# Reshaping a minibinder against an aphid RNA-directed DNA polymerase

The target was an RNA-directed DNA polymerase from aphids (Aphididae), or possibly one domain of it.

Target sequence: MVTSKKDLGVIFCSDLNFHNHIESICCRAFKTLGFVIRTLKNFKLATSLKTLYCSLVKSLLEYASVIWDPYTTADSSHLEQVQRRFFSSAANILGIQHNKHDYLSVSNKLGLISLVDRRMTANLMFLSKLINDSIDAPSLLSQVNFRVPPRSSRSCFPFLIPFHYTNYGKNNPIDRMMRLANEHPTLFSL

The starting design was a helical minibinder of 64 residues: MTEEEMLELLSELRKGIRKGMPKRDLRIYFYLVMFVIFNAGNISEEVERLIYEVYEEYMEAMRR

Computed backbone of the complex, before any changes:
Amino acid sequence: MVTSKKDLGVIFCSDLNFHNHIESICCRAFKTLGFVIRTLKNFKLATSLKTLYCSLVKSLLEYASVIWDPYTTADSSHLEQVQRRFFSSAANILGIQHNKHDYLSVSNKLGLISLVDRRMTANLMFLSKLINDSIDAPSLLSQVNFRVPPRSSRSCFPFLIPFHYTNYGKNNPIDRMMRLANEHPTLFSL
Amino acid sequence: MTEEEMLELLSELRKGIRKGMPKRDLRIYFYLVMFVIFNAGNISEEVERLIYEVYEEYMEAMRR
């Protein structure tokens, strides 16, 4: 049985599948983006385009992302489509030349990295703060499963991730953060 | 938002005023910039001073 409710601006489902939340924030983000672009489309105001996008649109797409970070590529791609729409519009307004479907030059000129990379960084930073007690949440910290490596080994994953039979366990943000840290050992440090 | 980012945003708004943006576009742009700055908070004395200067220029442009 799956039920849903909204708490602190996030739509929760009982199986912790955040698809409905992601659809909702993408819809609102596309509307806000349209408003920003229409307001500035006839003026080459690069700082205003970037800052209003980041403050009004990207912020909506990133609010509480450590809670709802998608584990499906479809939901992740939906979020990325908003920023690609901004790149397309901004390139047209500012006269930035780029190849079709290649927004790397636009992203570099505007100094905006992918939203998926920003969420990965946010997850790793949250886990680090939780472990270092910068976040006072002992019930969350109790969910972290450290692996103590053998004295002669330096290549084992730092976290033991329990098997889960349900989507609730699989979608748990703490388990996701541990998986990300194990998968990206060069980006995560204690 | 950093102080530097606020100052850059206000400077670009001032440029838009001086370019002679149509009043409707300028009104919306001015409000969006102010909304973003005040919601970010931590407004320094230098940012506050620039806000007053830009506001005076905005009001003069709207009177025209």

The site on the target comprised helical residues between Phe35 and Leu40 and between Ala46 and Leu56, together with Phe43 and Leu45 in the connecting loop. All structures and outcomes here were predicted by computer, and none was tested in the laboratory.

Each step made one or more substitutions in the working design, meaning the best binder up to that point, and was judged against it.

## 1. Glu12 to Met

Changing Glu12 to Met was expected to reduce affinity sharply. The glutamate had rested against target Leu45 and Thr47, hydrogen bonding to the backbone from Ala46 to Ser48 and to the Ser48 side chain. The variant could not be placed reliably, probably because methionine cannot replace a carboxylate in those bonds.

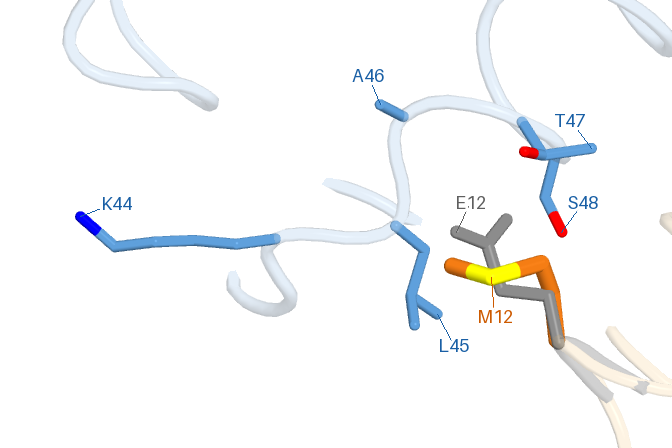
Glu12 (gray) to Met (orange), overlaid on the earlier pose, with target Lys44 through Ser48 in blue. Throughout, dashed lines are the polar contacts of just the one model drawn; the text follows the consensus of the predictions, so the two can differ.

## 2. Val36 to Ala

A large drop in predicted affinity followed the substitution of binder Val36 to Ala. Valine, on the second helix, had nestled against target Leu52, Ser55 and Leu56. Alanine presumably left that space underfilled, and the binding position became uncertain.

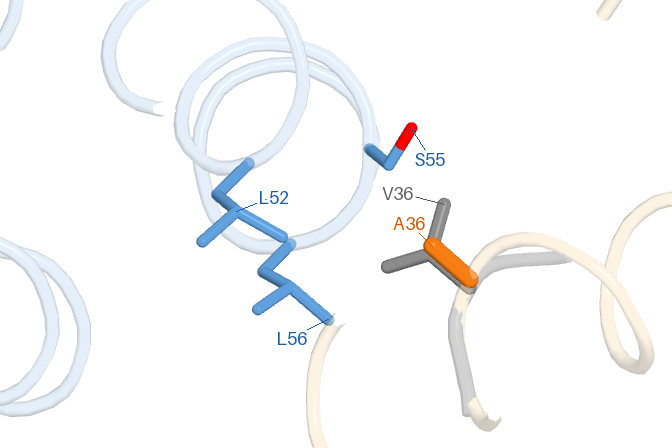
Binder Val36 to Ala, overlaid on the earlier pose, beside target Leu52, Ser55 and Leu56.

## 3. Leu32 to Ser

Leu32 to Ser was expected to reduce affinity. This second-helix leucine had lain against target Phe35 and Leu52. A small polar side chain is probably a poor partner for such hydrophobic groups, and no dependable complex emerged.

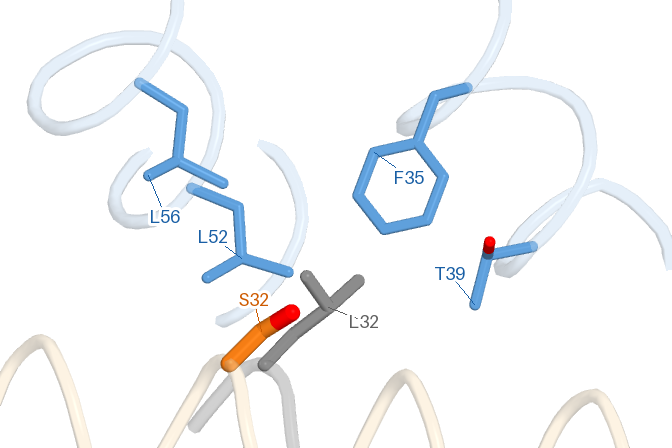
Leu32 to Ser, with target Phe35, Thr39, Leu52 and Leu56.

## 4. Substitutions at 13, 28, 33 and 50

Together, Leu13 to Met, Ile28 to Asp, Val33 to Ala and Leu50 to Phe lowered the expected affinity. Only Ile28 had made steady contact, with target Phe35 and Thr39. The variant's placement was unresolved, and the loss could not be assigned to any single substitution.

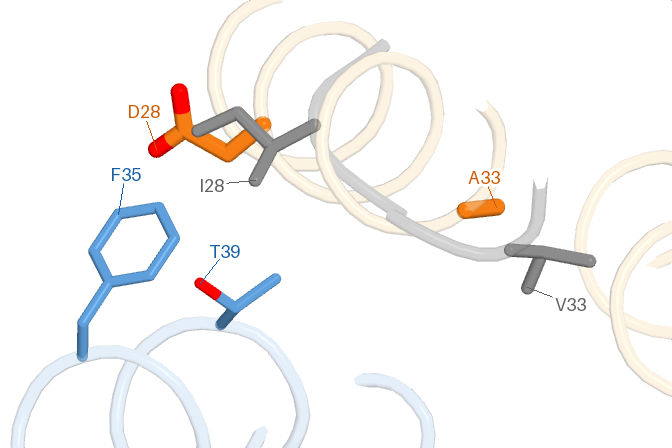
Ile28 to Asp and Val33 to Ala, with target Phe35 and Thr39.

## 5. Tyr29 to Val

Predicted affinity fell when Tyr29 was changed to Val. From the second helix, tyrosine had reached target Leu40, Leu45 and Ser48, hydrogen bonding to the serine. Valine was probably too short to span this patch, and the variant had no clear binding mode.

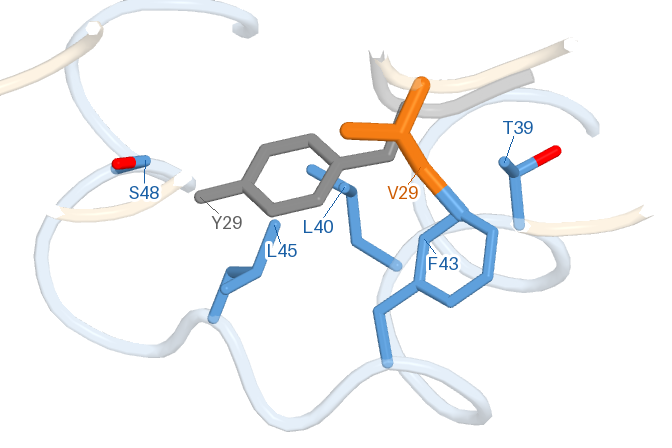
Tyr29 to Val, with target Thr39, Leu40, Phe43, Leu45 and Ser48.

## 6. Glu8 to Ser

Glu8 to Ser was expected to reduce affinity greatly. This first-helix glutamate had only grazed target Thr47, yet without it the binder could not be positioned with confidence. The contacts did not explain so large an effect.

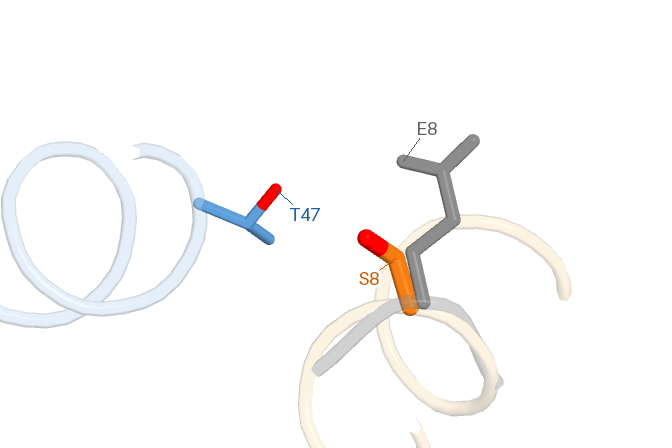
Glu8 to Ser, overlaid on the earlier pose, near target Thr47.

## 7. Substitutions at 9, 28, 32 and 36

Combining Leu9 to Arg, Ile28 to Lys, Leu32 to Ile and Val36 to Leu cut predicted affinity steeply, so the starting sequence remained the working design. Leu9 had touched target Ser48 and Thr51, while the others covered target Phe35, Thr39, Leu52, Ser55 and Leu56. New charges or altered shapes may have spoiled this packing, but there was no trustworthy structure to inspect.

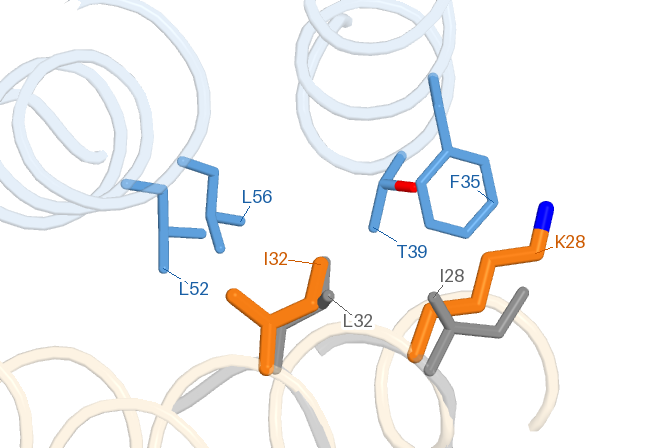
Leu32 to Ile and Ile28 to Lys, overlaid on the earlier pose, with target Phe35, Thr39, Leu52 and Leu56.

## 8. Asp25 to Asn

Asp25 to Asn was expected to enhance affinity and entered the working design. Aspartate, on the second helix, had only brushed target Thr39 and Phe43. Asparagine hydrogen bonded to the Thr39 backbone and settled against Phe43. Its amide can donate a hydrogen to a backbone carbonyl, as a charged aspartate cannot, which plausibly explained the gain.

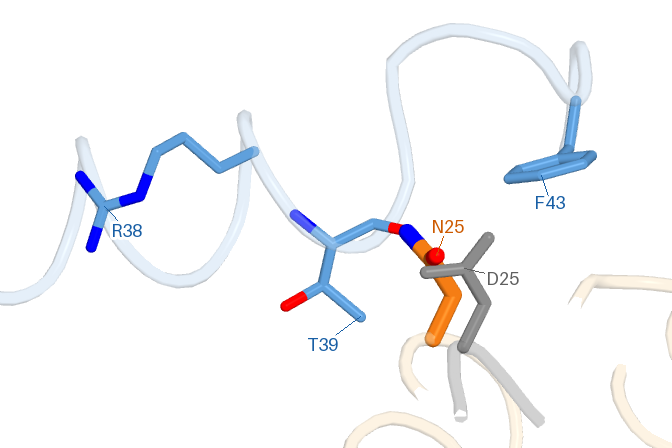
Asp25 to Asn, with target Arg38, Thr39 and Phe43.

## 9. Lys15 to Met

With Lys15 changed to Met, predicted affinity rose, and the substitution was kept. Neither side chain at this first-helix position touched the target consistently, so the contacts offered no explanation.

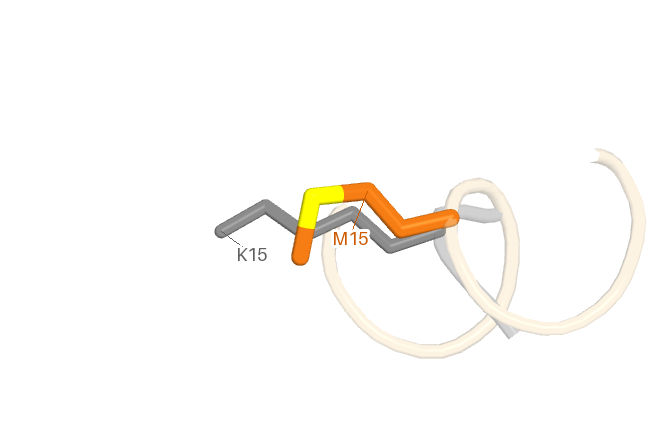
Lys15 to Met, with no target residue near enough to be drawn.

## 10. Substitutions at 12, 22, 28 and 33

Glu12 to Thr, Pro22 to Trp, Ile28 to Phe and Val33 to Ile were jointly expected to reduce affinity severely and were discarded. Pro22, in a binder loop, had leaned on target Phe43, Ile28 had met target Phe35 and Thr39, and Val33 had skimmed target Leu52. No reliable arrangement was found. Losing the Glu12 hydrogen bonds was a likely contributor, though this step did not isolate it.

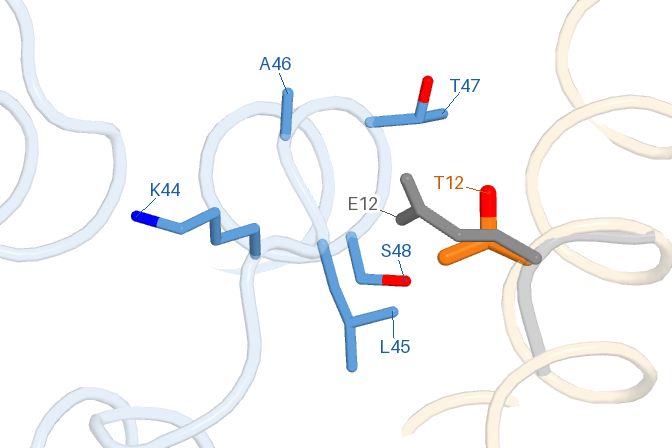
Glu12 to Thr, overlaid on the earlier pose, with target Lys44 through Ser48.

## 11. Substitutions at 28, 29, 35 and 39

Ile28 to Asp, Tyr29 to Phe, Phe35 to Leu and Asn39 to Arg in the binder were jointly expected to enhance affinity, and all were carried forward. Asp28 still lay against target Phe35 and Thr39. Phe29 gave up the hydrogen bond to target Ser48 but retained the tyrosine's packing and added target Thr39 and Leu52. Leu35 kept the contact with target Leu56, while Arg39 lightly touched target Ser55 and Leu56.

Elsewhere, Asn25 gained a hydrogen bond to the target's Arg38 backbone, Leu32 picked up target Thr39, and binder Val36 regained target Leu52. Glu12 lost its bond to the target's Ala46 backbone. Broader packing may have helped, but no one substitution could be credited.

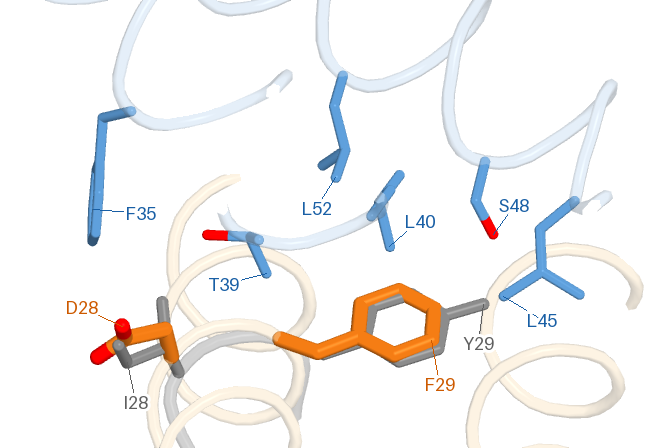
Tyr29 to Phe and Ile28 to Asp, with target Phe35, Thr39, Leu40, Leu45, Ser48 and Leu52.

## 12. Glu12 to Phe

Expected affinity dropped heavily on changing Glu12 to Phe. The glutamate had still been hydrogen bonding to the backbone and side chain of target Ser48. A bulky nonpolar ring cannot do that job, which may be why the variant found no definite place on the target.

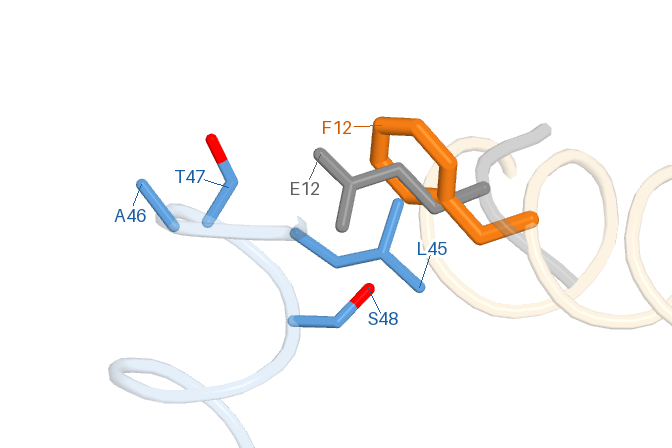
Glu12 to Phe, with target Leu45, Ala46, Thr47 and Ser48.

## 13. Asn25 to Asp

Returning Asn25 to Asp was expected to reduce affinity, so asparagine stayed. Aspartate still touched target Phe43 but lost the hydrogen bonds to the backbone of target Arg38 and Thr39. This mirrored step 8 and supported the inference that a hydrogen bond donor suited the position.

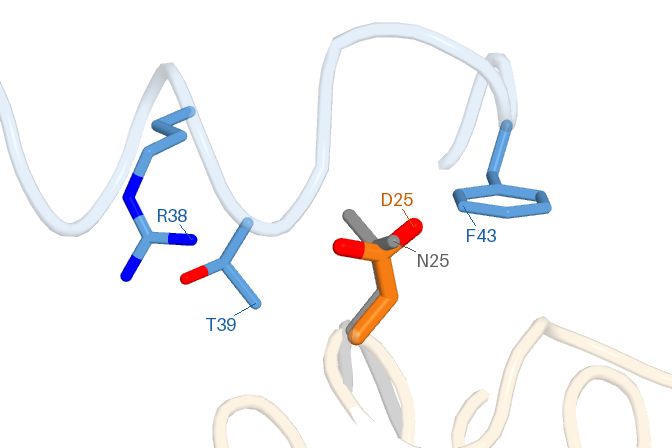
Asn25 to Asp, with target Arg38, Thr39 and Phe43.

## 14. Asp28 to Leu

Asp28 to Leu brought a large reduction in predicted affinity. Leucine stayed against target Phe35 but lost target Thr39, which both isoleucine and aspartate had reached. Fit may therefore have mattered more than hydrophobicity here, although that contact hardly accounted for the size of the drop.

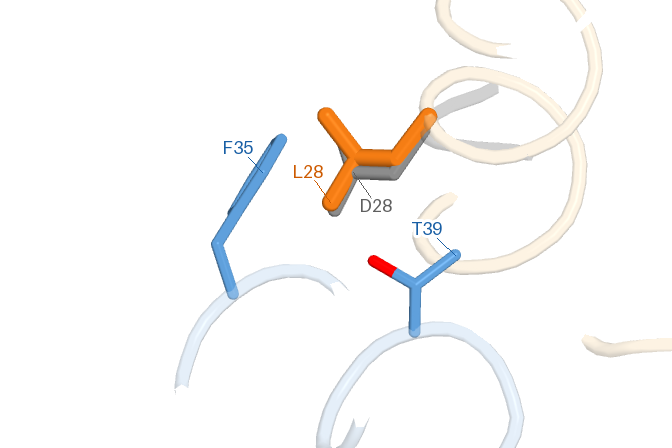
Asp28 to Leu, with target Phe35 and Thr39.

## 15. Met21 to Gln

Changing Met21 to Gln was expected to reduce affinity substantially. This loop position still touched target Phe43, but neighboring Pro22 no longer did, and Asn25 lost its bonds to the target backbone. New contacts from Leu9 to target Leu52 and from Phe29 to target Phe43 apparently did not compensate. The polar glutamine may have shifted how the loop sat.

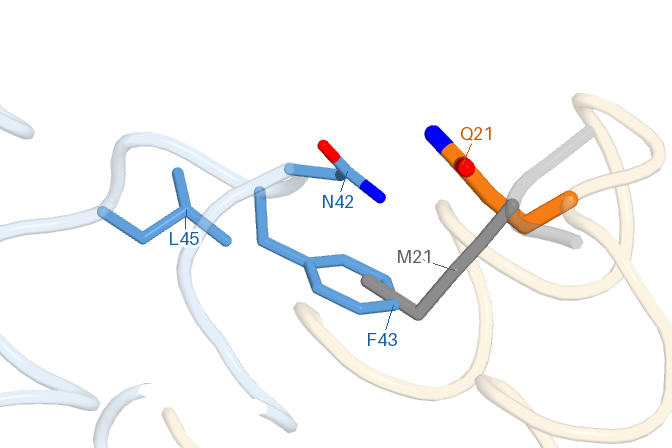
Met21 to Gln, with target Asn42, Phe43 and Leu45.

## 16. Glu12 to Arg

Glu12 to Arg left predicted affinity far lower, and the binding geometry was indeterminate. Glutamate can accept hydrogen bonds from the backbone and hydroxyl of target Ser48. Arginine, a longer and positively charged donor, was presumably mismatched to those groups.

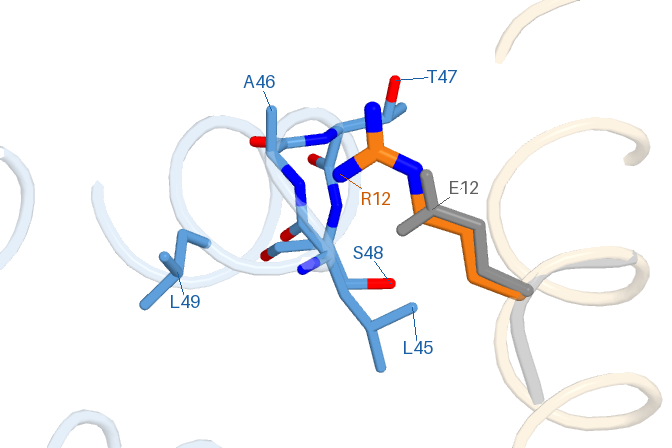
Glu12 to Arg, overlaid on the earlier pose, with target Leu45 through Leu49.

## 17. Substitutions at 8, 12, 15 and 36

As a group, Glu8 to Leu, Glu12 to Thr, Met15 to Asn and Val36 to His were expected to reduce affinity greatly. Glu8 and Met15 had made only glancing contact with target Thr47 and Leu45, respectively. The complex was too uncertain to interpret, but disturbing the Glu12 bonds or the valine's hydrophobic packing could have contributed.

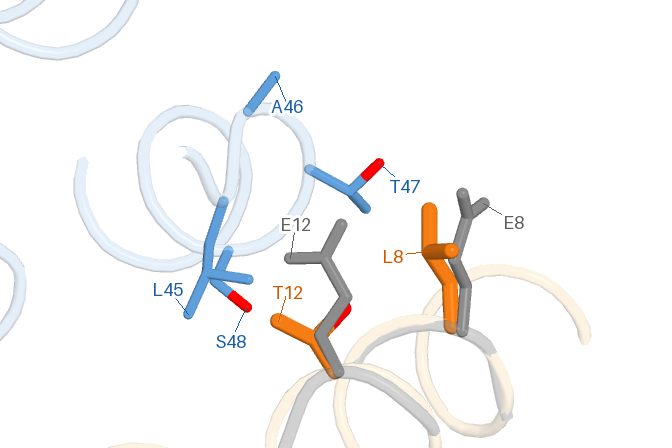
Glu12 to Thr and Glu8 to Leu, overlaid on the earlier pose, with target Leu45 through Ser48.

## 18. Substitutions at 8, 12, 28 and 32

Glu8 to Asp, Glu12 to Pro, Asp28 to Arg and Leu32 to Tyr together caused a steep fall in expected affinity, leaving the working design unchanged. Leu32 had been fitted against target Phe35, Val36, Thr39 and Leu52, with Asp28 alongside. Larger side chains may have crowded that surface, while proline removed the Glu12 carboxylate and could have distorted the first helix. No credible placement emerged to test these ideas.

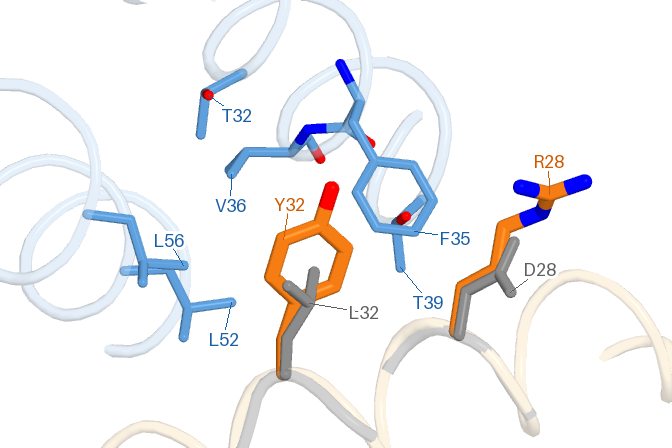
Asp28 to Arg and Leu32 to Tyr, with target Thr32, Phe35, Val36, Thr39, Leu52 and Leu56.

## What the target wanted from a binder

The best design came from step 11 and was expected to bind far more tightly than the start. It carried Lys15 to Met, Asp25 to Asn, Ile28 to Asp, Tyr29 to Phe, Phe35 to Leu and Asn39 to Arg, and its interface was predicted with confidence.

Final sequence: MTEEEMLELLSELRMGIRKGMPKRNLRDFFYLVMLVIFRAGNISEEVERLIYEVYEEYMEAMRR

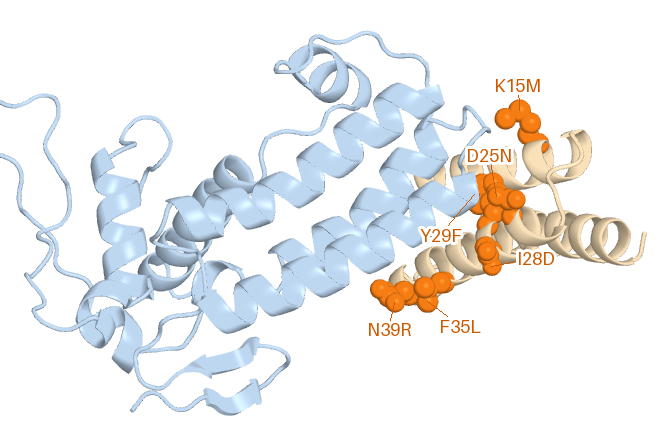
The final complex, with the target in pale blue, the binder in pale orange and side chains that differ from the start as orange spheres.

The predictions favored polar anchors that engaged the target backbone: glutamate at binder position 12, bonding to Ser48, and asparagine at 25, bonding to Arg38 and Thr39.

They also favored a hydrophobic face on the second helix, with an aromatic ring at 29, leucine at 32 and valine at 36, covering the target from Phe35 to Leu56. Binder Leu9 and Leu35 extended that face, while Met21 and Pro22 lay against target Phe43. Position 28 fared best when it reached both target Phe35 and Thr39.

The predictions argued against replacing Glu12, shrinking the side chains at 29, 32 or 36, and placing glutamine at 21, aspartate at 25 or leucine at 28. They also preferred glutamate to serine at 8 and methionine to lysine at 15, so positions with little visible contact deserved attention too.